# Substitutions in a nanobody designed against a histidine kinase

Target, a histidine kinase from Alcaligenaceae: MSNLTPLAALYQSVVQEELGLVARVDDDGDVLFRHPDLGTMFFSLSESDPEFMRLVYPSFVDANELGVTRLQLLEVVNAVNHGCKAVKLSVQAASGPTAGRVSASIESFVAAPDKLPAPELLRAIVARCVSAIRHSAGQVLKDALELSQGAAKPAK

Starting nanobody, numbered sequentially along the chain: QVQLVETGGGLVQPGGSLRLSCTASGFTGIPKALNWVRQAPGKGLEWLSGIFNSFGDTYYADSVKGRFTISRDNAKNTLYLQMNSLQPDDTAVYFCAKGGKGSGPHFFDLEYFEYWGQGTQVTVSS

A model of the two together, with the target as the first chain:
């Protein structure tokens, strides 16, 4: 039996109703779902900070998979962050010689301090948040692959 | 009491195979991500593979990609590592590990692992 808090229940219902995806609550109290095109995503939740929304698309690619160096990947990620709304992309610290993986997140206050977000607010924005992550992640993949293949990167 | 317990280690000849198991208990739900890590004699810890348990997404270090396969059985709360084409370099203590709640996106990063099993010895030798 899961330990379902009101915060986790709210996010679970929003994902299931608005995205039409199975959403599960894990041992951390986070709400996980599998996007058909992107794979696993989750809302990172904290009962001590209920007003804060954090949607994460974790570890979706690394520099080796794209045929670029870590520095090249960092430059691509920085450029995409500069050019795209809402999304924070980051390259994880690498242990040893392997390249760090890229994660995307949207993090924002969506309610007053210590208040649960309004369900209608979350329902209004969740699909747009997922779409924004999909766009930014796609742009990282495109731009890094073009760089690895020696193609000139478009100016915009 | 949260526990991770590895089994299945042993002595195997070069080119052989072993399957390791890690049983997880004491978690309040399905653990978000579980990992395999090894430590060869005189060496540091090496992350090998990780899995998102709820949906089964898998990740591998380049050193073991193609030879090792991570899997899980959520009904039994058990994580597996199938190791094929074993060589003497694969001799190590193998650990099952998990990041804590505060690990955020770092659930495949050794520095953030809070829960560890006792380890199981794998020896590849003639």
């Amino acid at each position: 039996m899961s330990n379902l808090t009101p915060l986790a229940a709210l996010y679970q219902s929003v994902v299931q109703e608005e995205l039409g995806l199975v959403a599960r609550v894990d041992d951390d109290g986070d709400v996980l779902f599998r996007h058909p095109d992107l794979g696993t995503m989750f809302f990172s939740l904290s009962e001590s900070d209920p007003e804060f929304m954090r949607l994460v698309y974790p570890s979706f690619v690394d520099a080796n998979e794209l045929g670029v160096t870590r520095l090249q990947l960092l430059e691509v990620v920085n450029a995409v962050n500069h050019g795209c709304k809402a999304v924070k992309l980051s390259v994880q610290a690498a242990s040893g010689p392997t390249a760090g993986r890229v994660s995307a997140s949207i993090e924002s206050f969506v309610a007053a301090p210590d208040k649960l977000p309004a369900p209608e607010l979350l329902r209004a924005i969740v699909a747009r948040c997922v779409s924004a992550i999909r766009h930014s992640a796609g742009q990282v993949l495109k731009d890094a692959l073009e760089l690895s293949q020696g193609a000139a990167k478009p100016a915009k | 009491q949260v526990q991770l317990v590895e089994t299945g280690g042993g002595l195997v000849q070069p080119g052989g195979s072993l399957r390791l198991s890690c049983t997880a208990s004491g978690f309040t739900g399905i653990p978000k991500a579980l990992n395999w890590v090894r430590q060869a004699p005189g060496k540091g810890l090496e992350w090998l593979s990780g899995i998102f348990n709820s949906f089964g997404d898998t990740y591998y270090a380049d050193s073991v990609k193609g030879r090792f396969t991570i899997s899980r059985d959520n009904a039994k709360n058990t994580l597996y590592l199938q190791m094929n084409s074993l060589q003497p370099d694969d001799t190590a203590v193998y650990f099952c590990a998990k990041g804590g709640k505060g690990s955020g996106p770092h659930f495949f990063d050794l520095e953030y692992f809070e829960y560890w099993g006792q380890g199981t010895q794998v020896t590849v030798s003639s």

All structures, and all gains, losses and ties in binding, were computed rather than measured.

Trial 1. Phe55Tyr in CDR2 and Lys101Thr in CDR3 were made in the starting design, the first reference. Phe55 had rested against target Leu32, Phe33 and Arg34, and Lys101 against target Asp28. Predicted binding was reduced. The variant could not be placed reliably on the target, so no contacts were available to explain the loss.

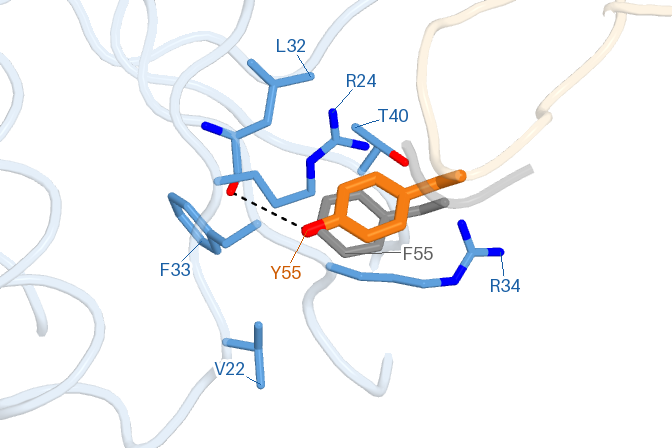
Phe55Tyr near target Leu32, Phe33 and Arg34, with the old side chain gray, the new one orange and target residues blue. These views use one predicted model apiece and draw its polar contacts as dashes; the text goes by what most predictions agree on, which may be fewer bonds.

Trial 2. Ser54Gln and Asp57Asn changed CDR2. The Ser54 backbone had hydrogen-bonded to target Arg24, while Asp57 had formed a salt bridge with target Arg34 and hydrogen bonds with target Thr40. The calculation disfavored the pair. Gln54 lay against target Arg24 and Leu32, and Asn57 kept a hydrogen bond to Thr40 but lost the salt bridge. Asparagine resembles aspartate in shape, so the missing charge was a likely cause.

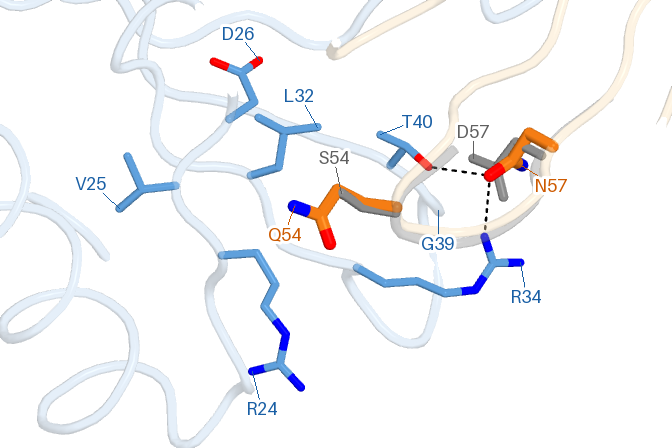
Ser54Gln and Asp57Asn with target Arg24, Leu32, Arg34 and Thr40.

Trial 3. Pro31Tyr replaced a CDR1 residue that grazed target Asp27, and Ser54Tyr replaced the serine beside target Arg24. The variant was a poorer predicted binder. Its position on the target was uncertain, so any crowding by the two large rings remained conjecture.

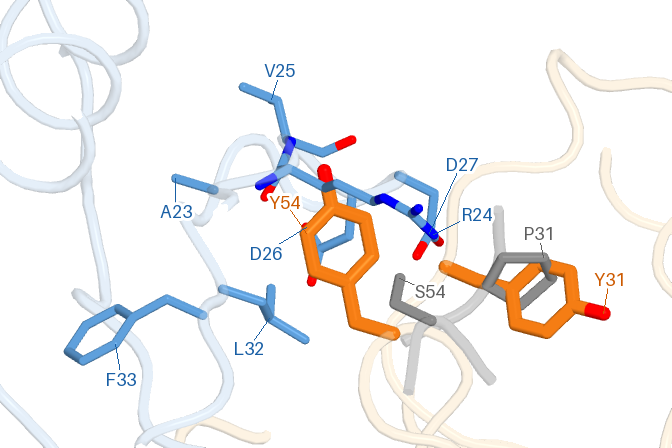
Pro31Tyr and Ser54Tyr laid onto the reference pose, near target Arg24, Asp26 and Asp27.

Trial 4. Phe113Met and Glu114Ala altered CDR3 residues that had no consistent contact with the target. Computed binding went up, and this variant became the reference. Neither new side chain engaged the target either, so the contacts did not explain the gain.

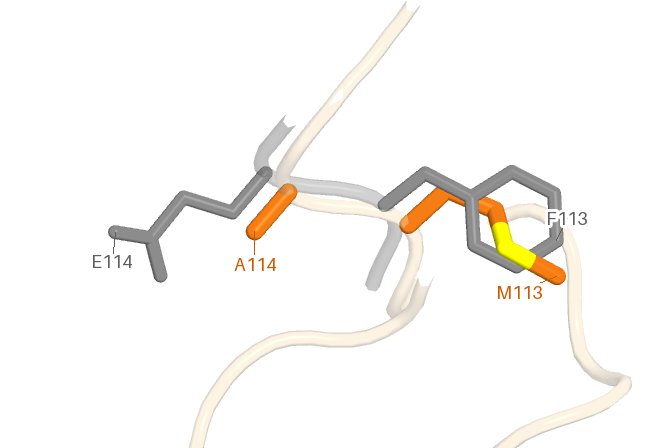
Phe113Met and Glu114Ala, with no target residue close enough to draw.

Trial 5. His106Tyr and Phe107Ile were made in CDR3, where His106 had brushed target Gln92 and Phe107 had lain against target Phe42 and Pro58. The variant was predicted to bind much more tightly and became the reference. Ile107 kept both hydrophobic partners, while Tyr106 only skimmed target Ser90. New contacts included binder Phe52 with target Phe42 and binder Pro105 with target Val56. The smaller isoleucine may have let its neighbors settle onto this nonpolar patch, although neither substitution was tested alone.

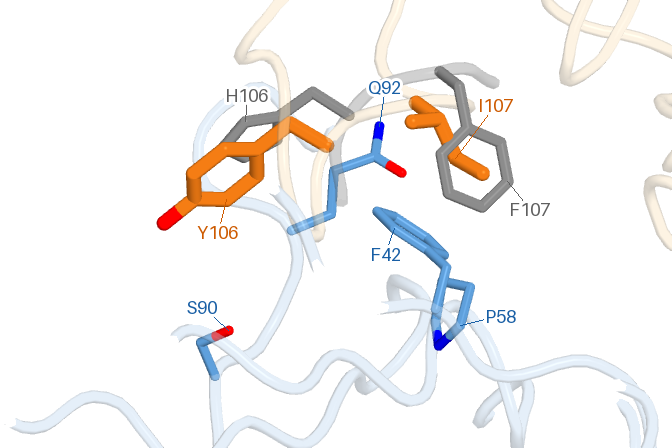
His106Tyr and Phe107Ile with target Phe42, Pro58, Ser90 and Gln92.

Trial 6. Ser54Gln was paired with Ile107Tyr. In the reference, Ser54 only just reached target Arg24, and Ile107 sat on target Phe42 and Pro58. Computed binding fell sharply. Gln54 leaned on Arg24, and Tyr107 stayed on Phe42 and hydrogen-bonded to target Asp30, but left Pro58. Binder Pro105 also lost its contact with target Val56. A bulky ring at 107 plausibly disturbed more packing than the new hydrogen bond could repay.

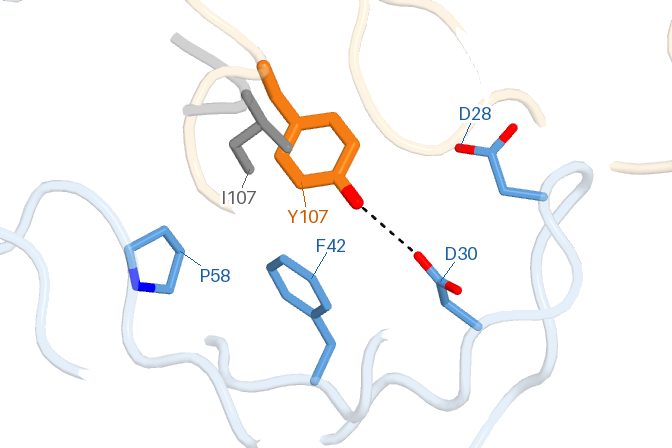
Ile107Tyr with target Asp28, Asp30, Phe42 and Pro58.

Trial 7. Gly29Ser changed a CDR1 glycine at the edge of target Asp27, and Asp57Met changed the partner of target Arg34 and Thr40. The calculation strongly disfavored the result. Met57 made only glancing contact with Thr40, the nanobody shifted, and binder Ile30 and Lys32 lost their backbone hydrogen bonds to Asp27. Methionine could not reproduce the carboxylate's polar contacts, which probably cost the binder an anchor.

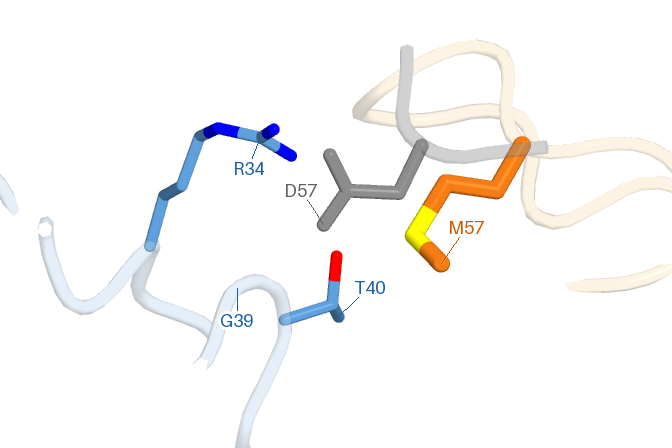
Asp57Met with target Arg34, Gly39 and Thr40.

Trial 8. Ser54Arg came with Gly104His in CDR3. Ser54 had lightly touched target Arg24, and Gly104 had skirted the strand residues Phe42, Ser44, Arg54 and Val56 of the target. The variant was a much poorer predicted binder. The binder's new arginine put a positive charge beside Arg24, His104 found no stable partner, and binder Pro105 and Phe108 lost their packing against target Val56 and Ser59, respectively. Charge repulsion and a poorer fit of CDR3 could both have contributed.

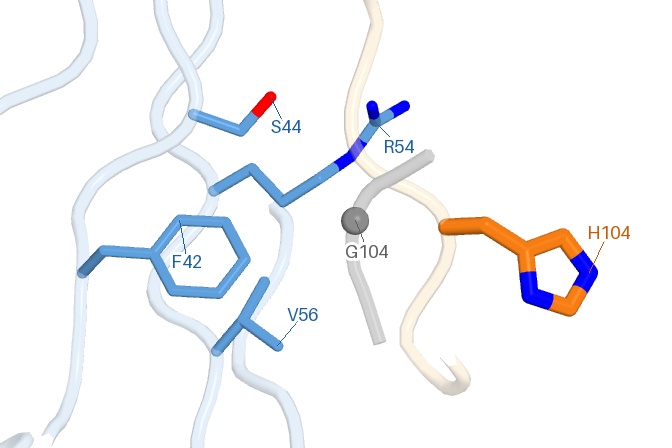
Gly104His with target Phe42, Ser44, Arg54 and Val56.

Trial 9. Phe27His replaced a CDR1 ring that rested on target Asp27, and Gly104Gln replaced the glycine lying over the target's strands. Predicted binding was greatly reduced. His27 scarcely reached Asp27, Gln104 only grazed target Phe42 and Arg54, and binder Pro105 again came away from target Val56. Together with trial 8, this suggested that position 104 needed glycine's small size or flexibility, though both trials carried a second substitution.

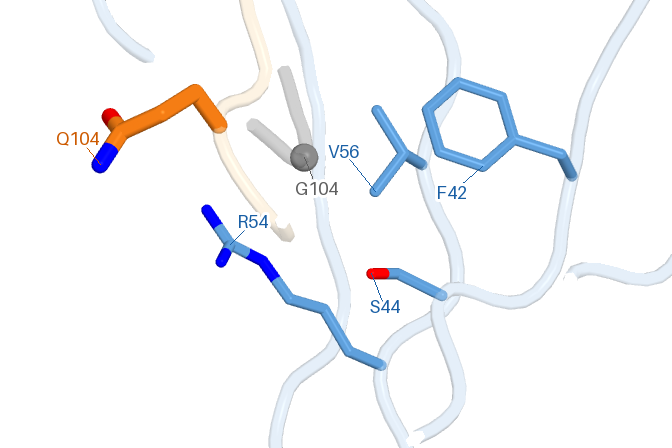
Gly104Gln with target Phe42, Ser44, Arg54 and Val56.

Trial 10. Gly29Ser, beside target Asp27, was combined with Glu111Asp, at a CDR3 position with no lasting target contact. Predicted binding was essentially unchanged, and the reference was kept. Ser29 hydrogen-bonded to the backbone of target Asp26 and Asp27, and Asp111 to target Ser95, while the backbone of binder Phe108 lost its bond to target Arg101. New hydrogen bonds often merely replace bonds to water, which may explain the tie. The result also pointed to Asp57Met as the likelier cause of the loss in trial 7.

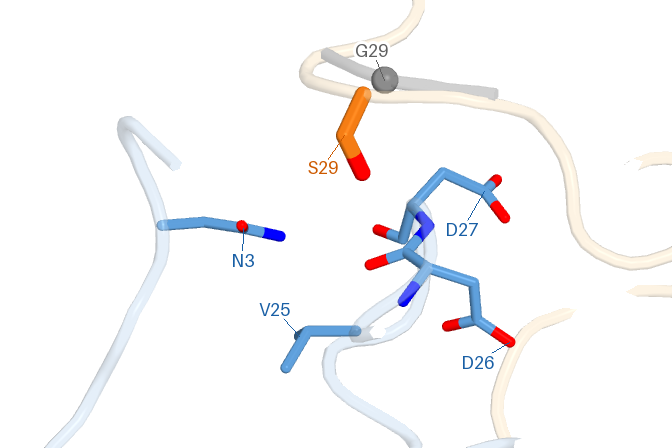
Gly29Ser with target Asn3, Val25, Asp26 and Asp27.

Trial 11. Gly29Phe and Lys101Arg changed residues facing the target's acidic loop, where Gly29 had brushed Asp27 and Lys101 had lain against Asp28. The calculation had no clear preference, so the reference stayed. Phe29 covered target Asp26 and Asp27, and binder Arg101 hydrogen-bonded to the Asp28 backbone. However, Asp27 lost its hydrogen bond with binder Lys32 and its salt bridge with binder Lys98, so gains and losses may have cancelled.

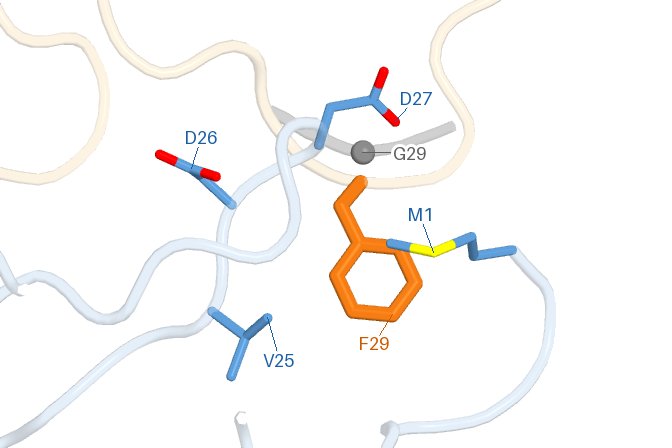
Gly29Phe with target Met1, Val25, Asp26 and Asp27.

Trial 12. Lys32Tyr in CDR1 was paired with Lys98Arg in CDR3. Lys32 had formed salt bridges with target Asp26, Asp28 and Asp30 and lain along target Leu32 and Phe42, while Lys98 had bridged to target Asp27 and Asp28. The variant was predicted to bind far more weakly. Tyr32 had only a faint contact with Asp27, and Arg98 kept just the bridge to Asp28. Since arginine preserved the charge at 98, the likelier cause was taking Lys32's positive charge out of the aspartate cluster.

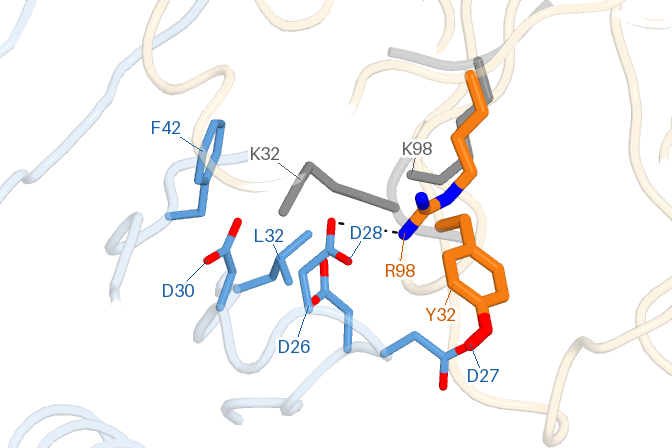
Lys32Tyr and Lys98Arg with target Asp26, Asp27, Asp28 and Asp30.

Trial 13. Ile30Thr in CDR1 accompanied Glu111Asp. The Ile30 backbone had hydrogen-bonded to the backbone of target Asp27, whereas Glu111 had no regular partner. Computed binding stayed about level, and neither substitution was kept. Thr30 made the same bond, and this time Asp111 formed no steady contact. A bond between backbones can survive a change of side chain, which probably accounted for the tolerance at 30.

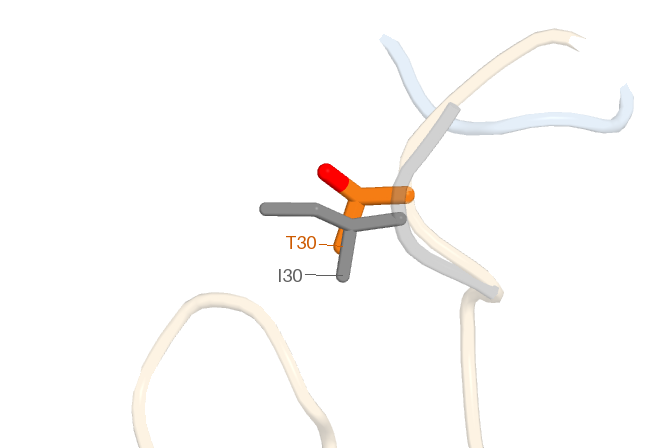
Ile30Thr, with no target residue drawn.

Trial 14. Ser54Glu changed the serine that grazed target Arg24, and Glu111Gly removed a side chain that did not engage the target. Predicted binding was about the same, leaving the reference in place. Glu54 formed a salt bridge with Arg24, but binder Phe55 lost its own contact with that arginine, and Gly111 remained unengaged. The binder may simply have traded one interaction with Arg24 for another.

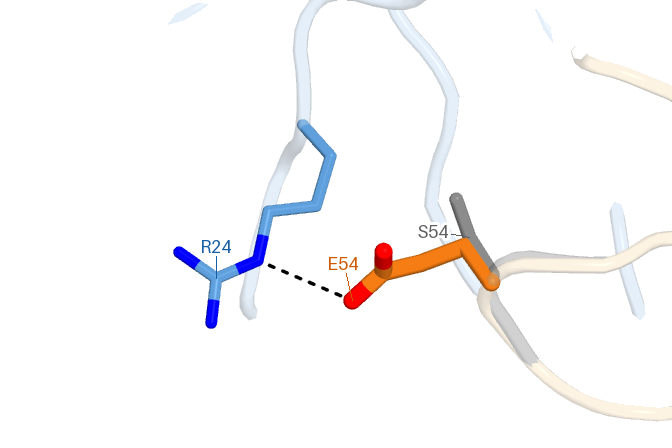
Ser54Glu with target Arg24.

Trial 15. Asn53Leu in CDR2 and Gly99Ala in CDR3 changed residues with no persistent target contact. The calculation favored the variant, which became the reference. Neither new residue took up a contact, and binder Phe108 lost its packing against target Ser59, so the interface offered no explanation. The substitutions may have steadied the loops from within.

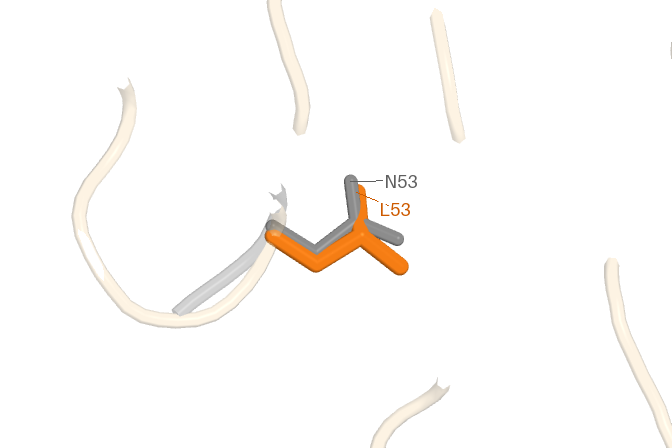
Asn53Leu, with no target residue close enough to draw.

Trial 16. Phe52Val and Phe55Asp replaced two CDR2 rings. Phe52 had contacted target Leu32, Thr40, Phe42 and Pro58, and Phe55 had contacted target Arg24, Leu32, Phe33 and Arg34. Computed binding dropped steeply, and no dependable model of the complex emerged. A small valine and a charged aspartate probably could not cover the surface that the rings had buried, even with target arginines nearby to attract the aspartate.

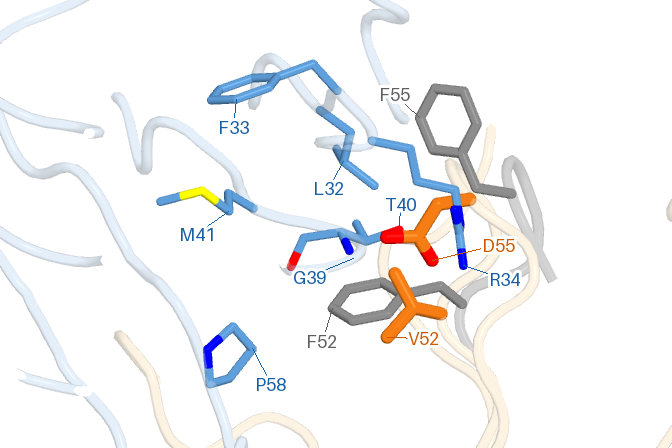
Phe52Val and Phe55Asp laid onto the reference pose, near target Leu32, Phe33, Arg34, Thr40 and Pro58.

Trial 17. Ser54Tyr, next to target Arg24, was combined with Asp57Ser, at the position bonded to target Arg34 and Thr40. The variant was predicted to bind more weakly. Tyr54 rested on Arg24 in place of binder Phe55, and Ser57 retained a hydrogen bond to Thr40 but no salt bridge. As with asparagine, a neutral polar side chain seemed to do only part of the aspartate's job.

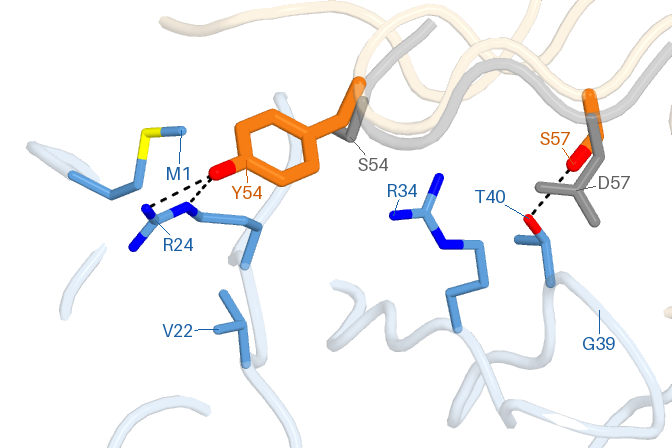
Ser54Tyr and Asp57Ser with target Arg24, Arg34 and Thr40.

Trial 18. Asp57Arg reversed the charge facing target Arg34 and Thr40, and Tyr106Val shortened a side chain that now lay against target Gln92. The pair was heavily disfavored by the calculation. Neither new residue held a target contact, the nanobody moved, and its framework Lys65 lost a salt bridge with target Glu65. Repulsion from Arg34 was a plausible cause, possibly compounded by the loss of the tyrosine's packing.

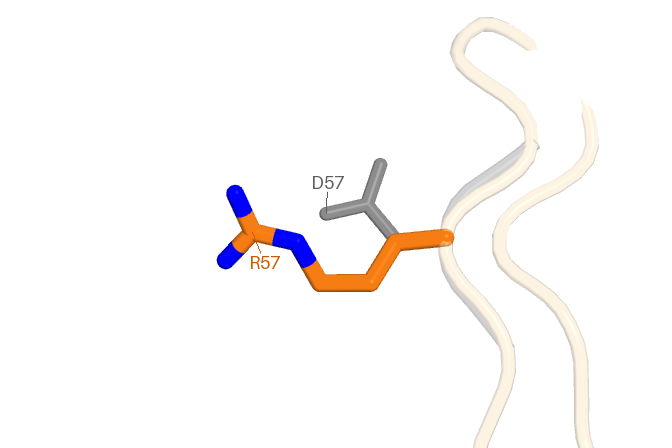
Asp57Arg, with the reference binder laid onto the variant's pose and no target residue drawn.

The best design was the variant from trial 15, a far better predicted binder than the start, with a confidently modelled interface. It carried Asn53Leu, Gly99Ala, His106Tyr, Phe107Ile, Phe113Met and Glu114Ala.

Final sequence: QVQLVETGGGLVQPGGSLRLSCTASGFTGIPKALNWVRQAPGKGLEWLSGIFLSFGDTYYADSVKGRFTISRDNAKNTLYLQMNSLQPDDTAVYFCAKAGKGSGPYIFDLEYMAYWGQGTQVTVSS

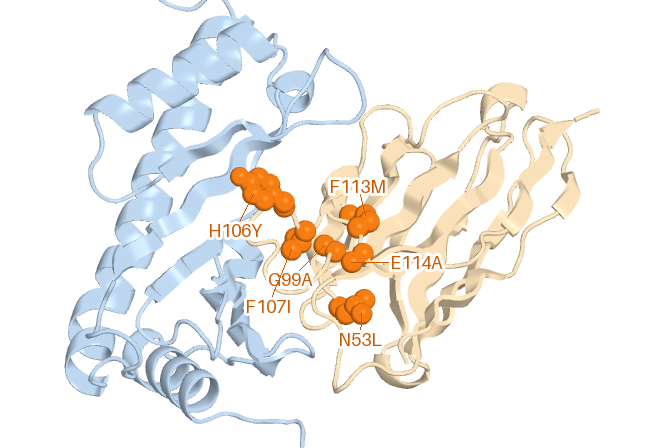
The whole final complex, with the target pale blue, the binder pale orange and side chains that differ from the start as orange spheres.

Because substitutions came in pairs, the preferences of single positions remained inferences. Overall, the predictions favored matching the target's charges at two sites. At the target's acidic stretch, binder Lys32 paired with Asp26 and Asp30, and binder Lys98 with Asp28. At target Arg34 and Thr40, the favored partner was binder Asp57. Variants with Asn or Ser there had reduced predicted binding, and those with Met or Arg fared much worse.

Around target Leu32, Phe42, Val56 and Pro58, the predictions favored close hydrophobic packing, with phenylalanines at binder positions 52 and 55, glycine at 104 beside Pro105, and Tyr106 together with a compact, aliphatic Ile107. They also favored the nonpolar pairs Leu53 with Ala99 and Met113 with Ala114, although these made no steady target contact. Binder positions 29, 30 and 111 tolerated the changes tried, and added hydrogen bonds or salt bridges did not guarantee a gain. The changes to avoid, according to the predictions, were removing the charge at binder position 32 or 57, giving up the CDR2 phenylalanines, putting a large side chain at 104 or an aromatic ring at 107, and setting a positive charge beside target Arg24.